Designing an antibody against a Typha pectinesterase inhibitor 12-like protein

The helical site on this target mixes acidic side chains with exposed hydrophobic ones. An antibody must cover the greasy patches without stripping water from carboxylates that it cannot pair with a charge or hydrogen bond. Every structure here is computed, and every gain, loss or tie is likewise an estimate, not a measurement.

The target, possibly one domain of the full protein: MTRAKSEVRKILKAETMNHYVKSCLETCRNLYSDCISTLADSIKAIKSGRYEDAKIWISSAVDAPGTCEDGFKEGSLKSPLTKDNGALFNLTAIALAVTSLL

The starting antibody Fv: VH: QVQLVQSGAEVKKPGASVKVSCKASGYSYRWRQLSWVRQAPGQGIEWMGWIWMNIGITNYAQKVQGRVTMTTDRSTSTAYMDLRSLRSDDTAVYYCARLLLYALPGSGSGDRGFVWGQGTTVTVSS VL: DVVMTQSPLSLPVTLGQPASISCRSSQSLVYSRGYNFLNWFQQRPGQSPRRLIYKVSNRASGVPDRFSGSGSGTDFTLKISRVEAEDVGFYYCMQTLKLPLTFGGGTKVEIK

In silico complex, binder last:
């Protein structure tokens, strides 16, 4: 009885985590897709001299990895994407810094 | 819960400066921007600028360019907005705000990518 | 700067009836792939603002489905299909396509 009740509670918690984790991963996938598109548009803006447009669009991309991580933190979960999000943040932050000098 | 807690009200004379603090709690702001906005009595909301907490990059609105400095102290998760050469039309409620460009997944308490501090009233009078 | 113009400035509405708020930008908010970076947020009396809508029509987490956003280019609309007492307060549009970030002048929704 007690062991069975314990196993049921573990299963229910795992199912809840799976649903929320899936939601977080889908959110991150959408953020990454938007990030790729936004950076491509930023390159076009820079080539045409629209530096202020590029700044806010790159800023949107810088915001994406943190938004992905925060979804996991809101659910008290360890993100499986922290290393990738860290790398993405560093690259987009460099892009923002360079663009801010233009 | 993400919270932004600001310093208290200030009364200043024209020509002085004011420094408003905004302490972030709830979780890390290292990868985040924090905006400063203000609302003068009976007026709309005006964005003053933002700062990226981890890297210190800022963008200021042209209206306040040259008079504003935004800084952070990462060890305390606190942002600061310093506005110099105050004029009577700087009288306003000043807010720090987390204005993420994307929504976060829900956890039951609404969109935590959009959070404002309680406001800091700055009155500039002779 | 992108000027955001809201109308009406005051919107008295009967409980259970629809409400509609307009926001017009001085410049197109169309992104290169047709996206518009237009947000709506609500400030209830005595409370901090909350986001209702991002990217024109996407409801933020925890926002009831009676709220909807529409529009493209320079003309955008926030609709409340059936106004409830808790919907009293100020509503603002905000554009995030260009710096500086700019806001509409606000619309006060009140029960008549």
């Amino acid at each position: 009885m007690t062991r069975a009740k314990s196993e049921v509670r573990k299963i229910l918690k795992a199912e809840t985590m799976n649903h929320y984790v899936k939601s977080c991963l889908e959110t991150c996938r959408n953020l990454y897709s938007d990030c790729i598109s936004t950076l491509a548009d930023s390159i076009k803006a820079i080539k045409s001299g629209r530096y202020e447009d590029a700044k806010i669009w790159i800023s949107s991309a810088v915001d994406a990895p943190g938004t992905c991580e925060d979804g996991f933190k809101e659910g008290s979960l360890k993100s499986p994407l922290t290393k990738d999000n860290g790398a993405l943040f560093n690259l987009t932050a460099i892009a923002l810094a360079v663009t801010s000098l233009l | 819960q993400v919270q932004l807690v600001q310093s208290g009200a200030e009364v200043k004379k024209p020509g002085a400066s004011v420094k408003v603090s905004c302490k972030a709690s709830g979780y890390s702001y290292r990868w985040r921007q924090l905006s400063w906005v203000r609302q003068a009595p009976g007026q709309g909301i005006e964005w003053m600028g933002w700062i990226w907490m981890n890297i210190g990059i800022t963008n200021y609105a042209q209206k306040v360019q040259g008079r504003v400095t935004m800084t952070t102290d990462r060890s305390t998760s606190t942002a600061y907005m310093d506005l110099r050469s105050l004029r009577s039309d700087d009288t306003a409620v000043y807010y720090c705000a987390r204005l993420l460009l994307y929504a976060l997944p829900g956890s039951g308490s609404g969109d935590r990518g959009f959070v404002w501090g309680q406001g800091t009233t700055v009155t500039v009078s002779s | 700067d992108v000027v955001m113009t809201q109308s009406p400035l005051s919107l008295p509405v009967t409980l259970g009836q629809p409400a509609s708020i307009s926001c017009r930008s001085s410049q197109s908010l169309v992104y290169s792939r047709g996206y518009n970076f237009l947000n709506w947020f609500q400030q209830r009396p005595g409370q901090s603002p909350r986001r209702l809508i991002y990217k024109v029509s996407n409801r933020a987490s925890g926002v009831p489905d009676r709220f909807s956003g529409s529009g493209s280019g320079t003309d955008f609309t926030l609709k409340i299909s059936r106004v409830e007492a808790e919907d009293v307060g100020f509503y603002y549009c905000m554009q995030t396509l260009k710096l500086p970030l700019t806001f509409g002048g606000g619309t006060k929704v009140e029960i008549k």

Residues are numbered sequentially along each chain, not by an antibody scheme. Each design is made from, and compared with, the working design, meaning the best so far.

1. What do heavy-chain Y27I and G106L and light-chain L97N do together? Y27 has no steady contact, G106 grazes target Y20, and L97 rests on target W57. Predicted binding is about the same, so the starting antibody remains the working design. I27 reaches target K73 and L106 meets target T67 and D70, but N97 leaves W57. The gains and losses may cancel.

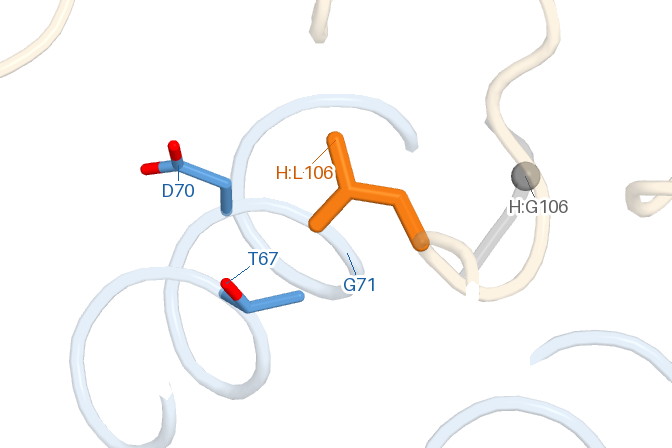
Heavy-chain G106L near target T67, D70 and G71, with the old side chain in gray, the new in orange and target residues in blue. The close-ups each come from a single predicted structure, whose polar contacts are dashed; the text goes by what most predictions agree on, which may be fewer bonds.

2. Light-chain K98 forms a salt bridge with target D53; what happens with K98R? Predicted binding holds level, and the mutation is set aside. Arginine makes the same bridge, suggesting that either positive side chain serves.

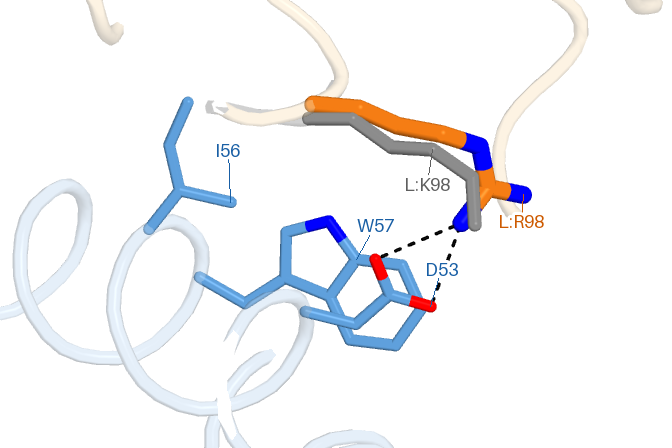
Light-chain K98R with target D53, I56 and W57.

3. Heavy-chain R32 bridges to target D63 and D70 and hydrogen-bonds to target T67 and the backbone of D63 and G66. How does R32K fare? Predicted binding is essentially unchanged, and arginine stays. Lysine keeps the D70 bridge and touches G66 but loses the hydrogen-bond network. Heavy-chain R98 now pairs with D63, which may compensate.

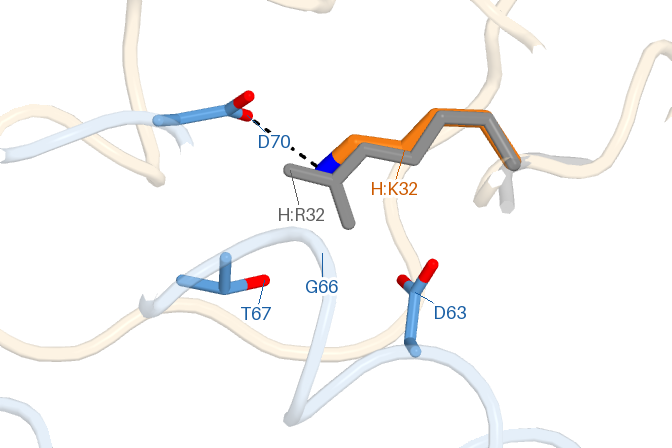
Heavy-chain R32K with target D63, G66, T67 and D70.

4. What follows from heavy-chain Y102D, G106R and R112A? Y102 lies against target L31 and D34 and hydrogen-bonds to target S60, G106 grazes target Y20, and R112 bridges to target E74. The result is a tie in predicted binding, and none is kept. All three new residues make only marginal contact. Heavy-chain L104 and P105 now meet D34, so the CDR-H3 loop may absorb the losses by shifting.

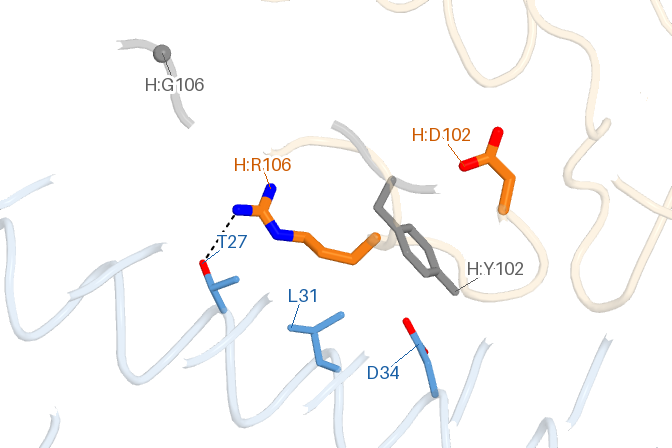
Heavy-chain Y102D and G106R near target T27, L31 and D34.

5. How about heavy-chain Y102P and S107G with light-chain Y31F? Y102 contacts target L31, D34 and S60, S107 hydrogen-bonds to target E74, and Y31 touches target D41 and W57 and hydrogen-bonds to target T38. Predicted binding is comparable, so the working design stands. P102 meets target I56, G107 has no steady partner, and F31 retains only W57. The lost hydrogen bonds may be worth little where water can replace them.

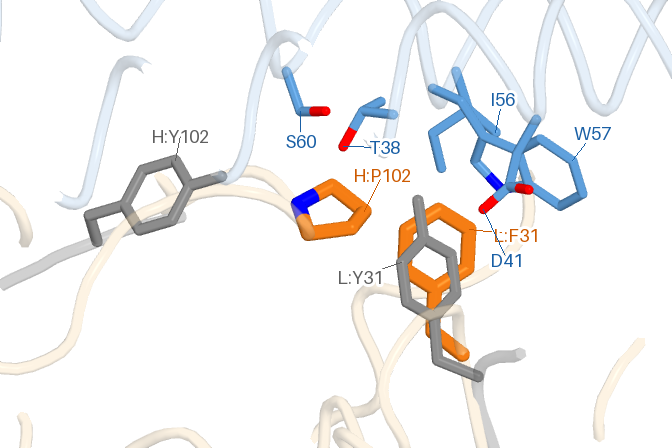
Heavy-chain Y102P and light-chain Y31F with target T38, D41, I56, W57 and S60.

6. What comes of heavy-chain Y102A, A103I and P105S? Y102 contacts target L31, D34 and S60, A103 skims target T27 and T67, and P105 sits against target C24, T27 and G71. Predicted binding is stronger, and this becomes the working design. A102 only brushes S60 and I103 has no steady contact, while S105 hydrogen-bonds to D34 through both backbone and side chain. Losing a bulky ring and a rigid proline may let the loop resettle, though no single mutation can be credited.

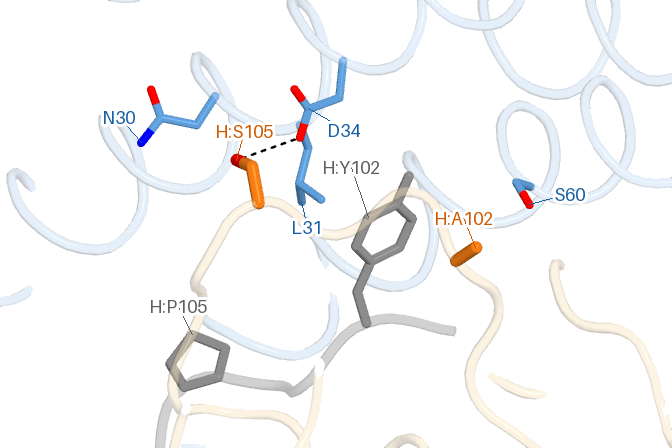
Heavy-chain Y102A and P105S with target N30, L31, D34 and S60.

7. Light-chain K98 still pairs with target D53; what does K98R do in this new background? Again predicted binding hardly moves, and lysine stays. The salt bridge survives, supporting the idea that charge counts for more here than shape.

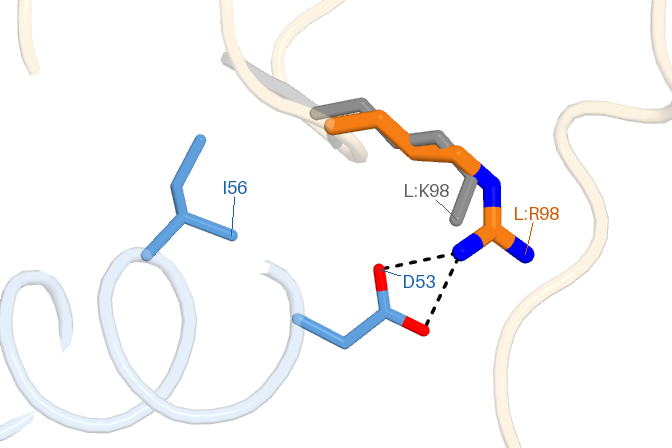
Light-chain K98R with target D53 and I56.

8. Heavy-chain L101 lies on target S59 and S60, and light-chain R33 bridges to target D34. What if they are mutated together, as L101G and R33G? Predicted binding is similar, and neither is adopted. Both glycines lose firm contact, but heavy-chain N59 gains a hydrogen bond to target E52 and heavy-chain R98 bridges to target D63, possibly offsetting the loss.

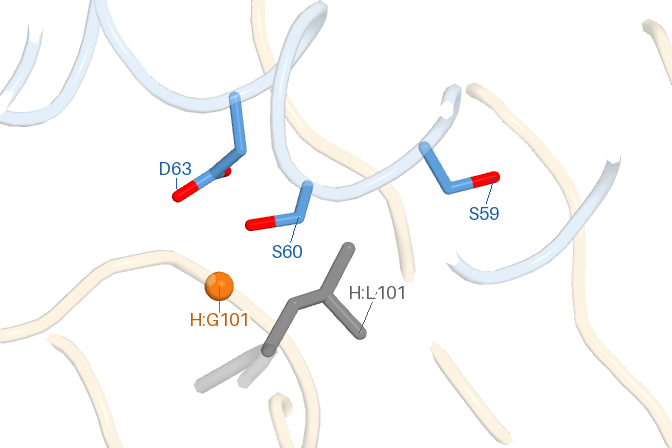
Heavy-chain L101G with target S59, S60 and D63.

9. What is the effect of heavy-chain G26R, Y27R and S28N? G26 has no steady contact, Y27 grazes target K73, and S28 grazes target D70 and K73. Predicted binding is weaker, so all are dropped. N28 gains a hydrogen bond to D70, yet neither arginine finds a salt bridge. Added positive charge near K73 may be unfavorable, or replacing glycine may strain CDR-H1.

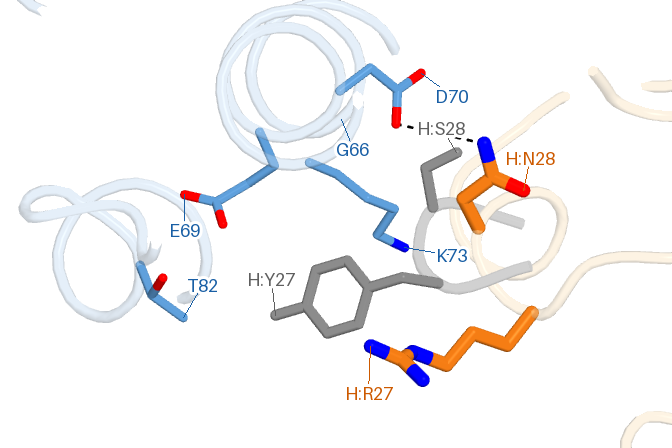
Heavy-chain Y27R and S28N with target G66, E69, D70, K73 and T82.

10. Heavy-chain S105 hydrogen-bonds to target D34; how does S105T compare? The two are about even in predicted binding, and serine remains. Threonine makes no steady contact, which suggests that the D34 bonds are dispensable and do not by themselves explain design 6.

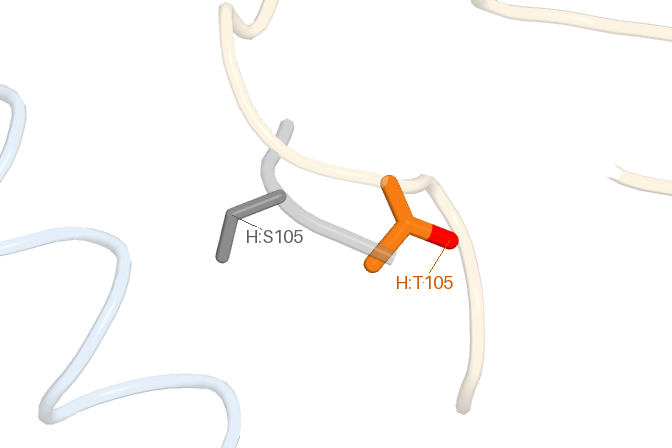
Heavy-chain S105T, with no target residue near enough to draw.

11. Heavy-chain S28 skims target D70 and K73, while light-chain F37 has no steady target contact. What do S28T and F37I bring? Predicted binding comes out stronger, and both enter the working design. T28 merely grazes K73 and I37 has no steady partner, so the contacts do not explain the gain. An effect on loop shape is possible.

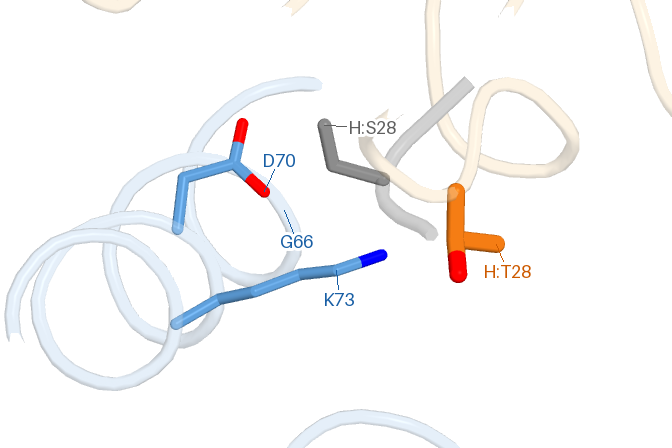
Heavy-chain S28T with target G66, D70 and K73.

12. Neither heavy-chain R98 nor L100 now contacts the target steadily; what happens with R98E and L100S? The pair gives weaker predicted binding and is discarded. The new residues make no steady contact either, and heavy-chain Y27 and L104 lose packing against the target. Glutamate may be repelled by target D63 and D70, or serine may support the loop less well than leucine.

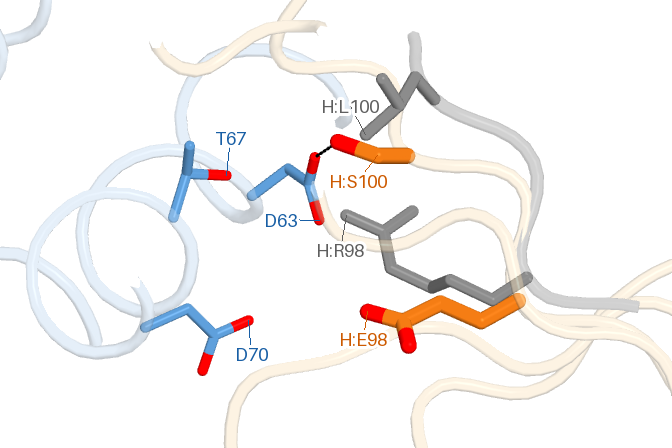
Heavy-chain R98E and L100S near target D63, T67 and D70.

13. Heavy-chain W52 covers target S59, V62, D63 and L96. What does W52I do? This single mutation makes predicted binding stronger and is carried forward. Isoleucine keeps V62 and L96, adds target F89, and leaves the polar S59 and D63. The smaller branched side chain probably fits the hydrophobic patch without crowding a carboxylate. Nearby, heavy-chain L100 gains contact with target I56.

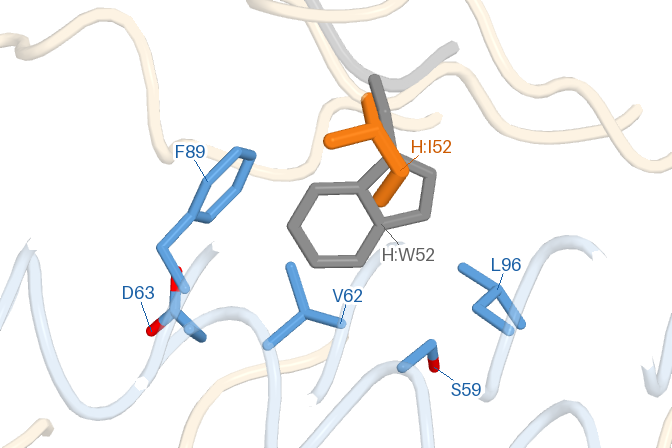
Heavy-chain W52I with target S59, V62, D63, F89 and L96.

14. Heavy-chain L104 now rests on target W57 and S60; what about L104M? Predicted binding stays much the same, and leucine is retained. Methionine only brushes target T38. Residue 104 changes partners from design to design, so it is probably not a fixed anchor.

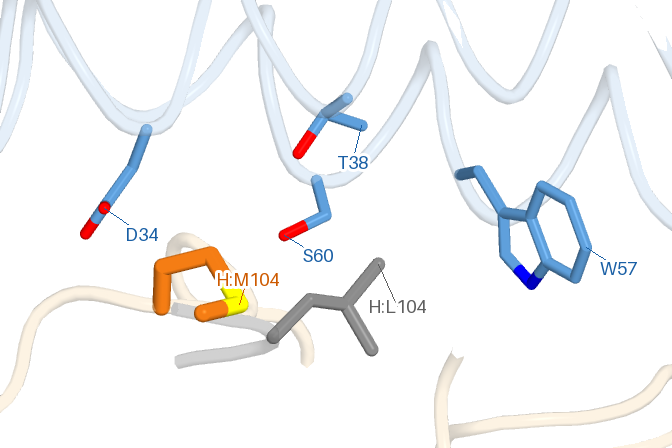
Heavy-chain L104M with target D34, T38, W57 and S60.

15. How do heavy-chain Y27L and L100I combine with light-chain L101P? Y27 lies against target K73 and E74, L100 touches target I56, and light-chain L101 only grazes I56. Stronger predicted binding makes this the working design. The L27 backbone hydrogen-bonds to K73, I100 covers I56 and target S60, and P101 also settles onto I56. Tighter enclosure of that hydrophobic side chain is a plausible reason, although the three effects are not separated.

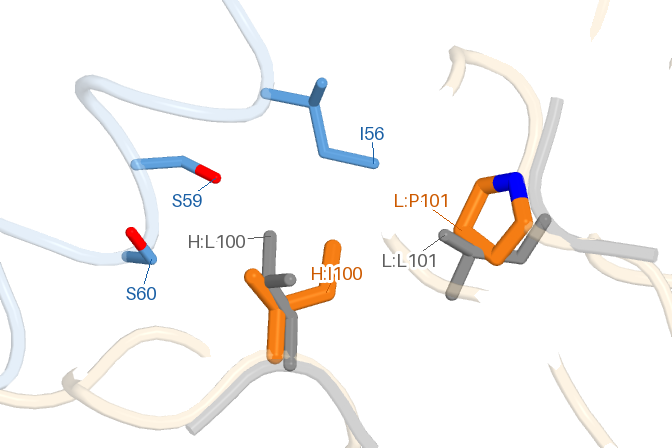
Heavy-chain L100I and light-chain L101P with target I56, S59 and S60.

16. What happens on reverting heavy-chain T28S and I100L and light-chain P101L? T28 now hydrogen-bonds to target D70, I100 touches target I56 and S60, and P101 touches I56. Predicted binding turns weaker, so the reversions are not kept. S28 preserves the D70 bonds, but both leucines lose the close fit with I56. This points to that packing as the likelier cause, without singling out either position.

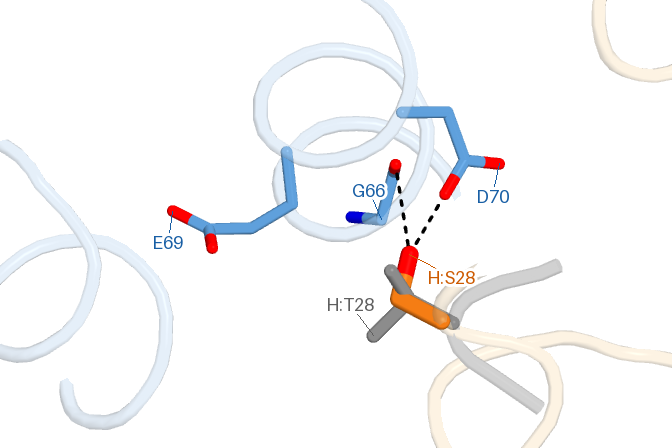
Heavy-chain T28S with target G66, E69 and D70.

17. Light-chain S32 hydrogen-bonds to target D41, and light-chain R33 skims target S37 and T38. What results from S32D and R33Q? There is no clear change in predicted binding, and the working design stands. D32 lies against D41 despite their like charges, and Q33 makes only marginal contact. Water at this edge of the site may soften the repulsion.

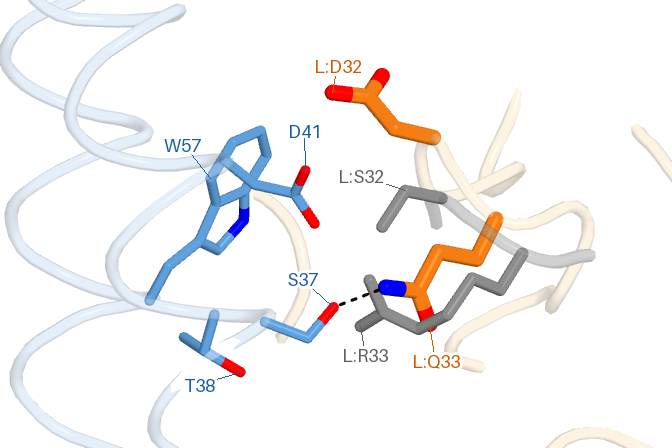
Light-chain S32D and R33Q with target S37, T38, D41 and W57.

18. What do heavy-chain L27T and light-chain S32G and T96I do? The L27 backbone hydrogen-bonds to target K73, S32 hydrogen-bonds to target D41, and T96 grazes target I56. Predicted binding is weaker, and the mutations are left behind. T27 keeps the K73 bond and adds one to target D70, G32 loses D41, and I96 still only grazes I56. Heavy-chain A102 also loses contact with target D63 and A64. These losses may outweigh the new bond, but the cause is unresolved.

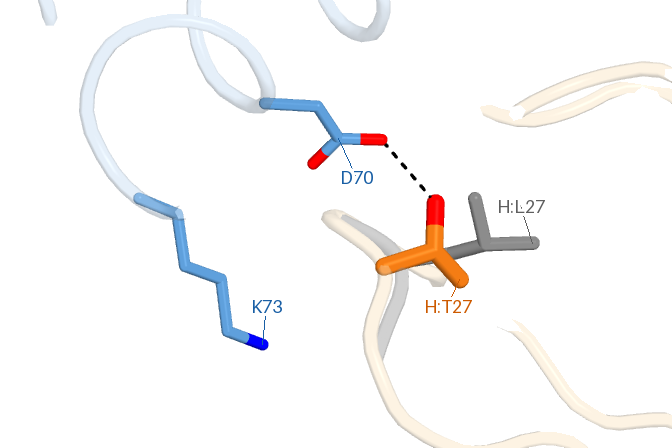
Heavy-chain L27T with target D70 and K73.

Design 15 is the overall best, with far stronger predicted binding than the start and a confidently modelled interface. It carries heavy-chain Y27L, S28T, W52I, L100I, Y102A, A103I and P105S, plus light-chain F37I and L101P.

Its sequence: VH: QVQLVQSGAEVKKPGASVKVSCKASGLTYRWRQLSWVRQAPGQGIEWMGWIIMNIGITNYAQKVQGRVTMTTDRSTSTAYMDLRSLRSDDTAVYYCARLILAILSGSGSGDRGFVWGQGTTVTVSS VL: DVVMTQSPLSLPVTLGQPASISCRSSQSLVYSRGYNILNWFQQRPGQSPRRLIYKVSNRASGVPDRFSGSGSGTDFTLKISRVEAEDVGFYYCMQTLKLPPTFGGGTKVEIK

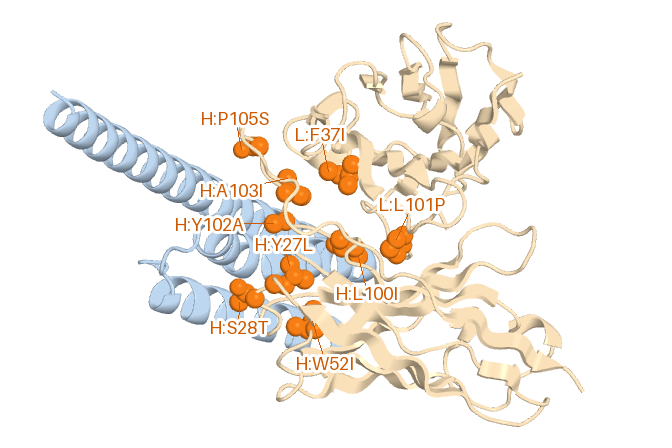
The final complex, with the target in pale blue, the antibody in pale orange and side chains that differ from the start as orange spheres.

The predictions favor compact hydrophobic side chains on two patches of this target. Heavy-chain I52 fits target V62, F89 and L96, the only gain traced to one mutation, while heavy-chain I100 and light-chain P101 close around target I56. Aromatic rings remain elsewhere, untested or little tested: heavy-chain W31 spans target P65 to F89, and light-chain Y31 meets target W57.

Around these patches, the favored design pairs positive side chains with acids: heavy-chain R32 and R98 with target D63 and D70, heavy-chain R112 with target E74, and light-chain K98 with target D53. Lysine or arginine serves at heavy-chain 32 and light-chain 98, and several outer polar contacts appear dispensable. The predictions discourage tryptophan at heavy-chain 52 and loosening the fit around I56. Less certainly, since these mutations come in groups, they also discourage arginines near target K73 and an acid at heavy-chain 98.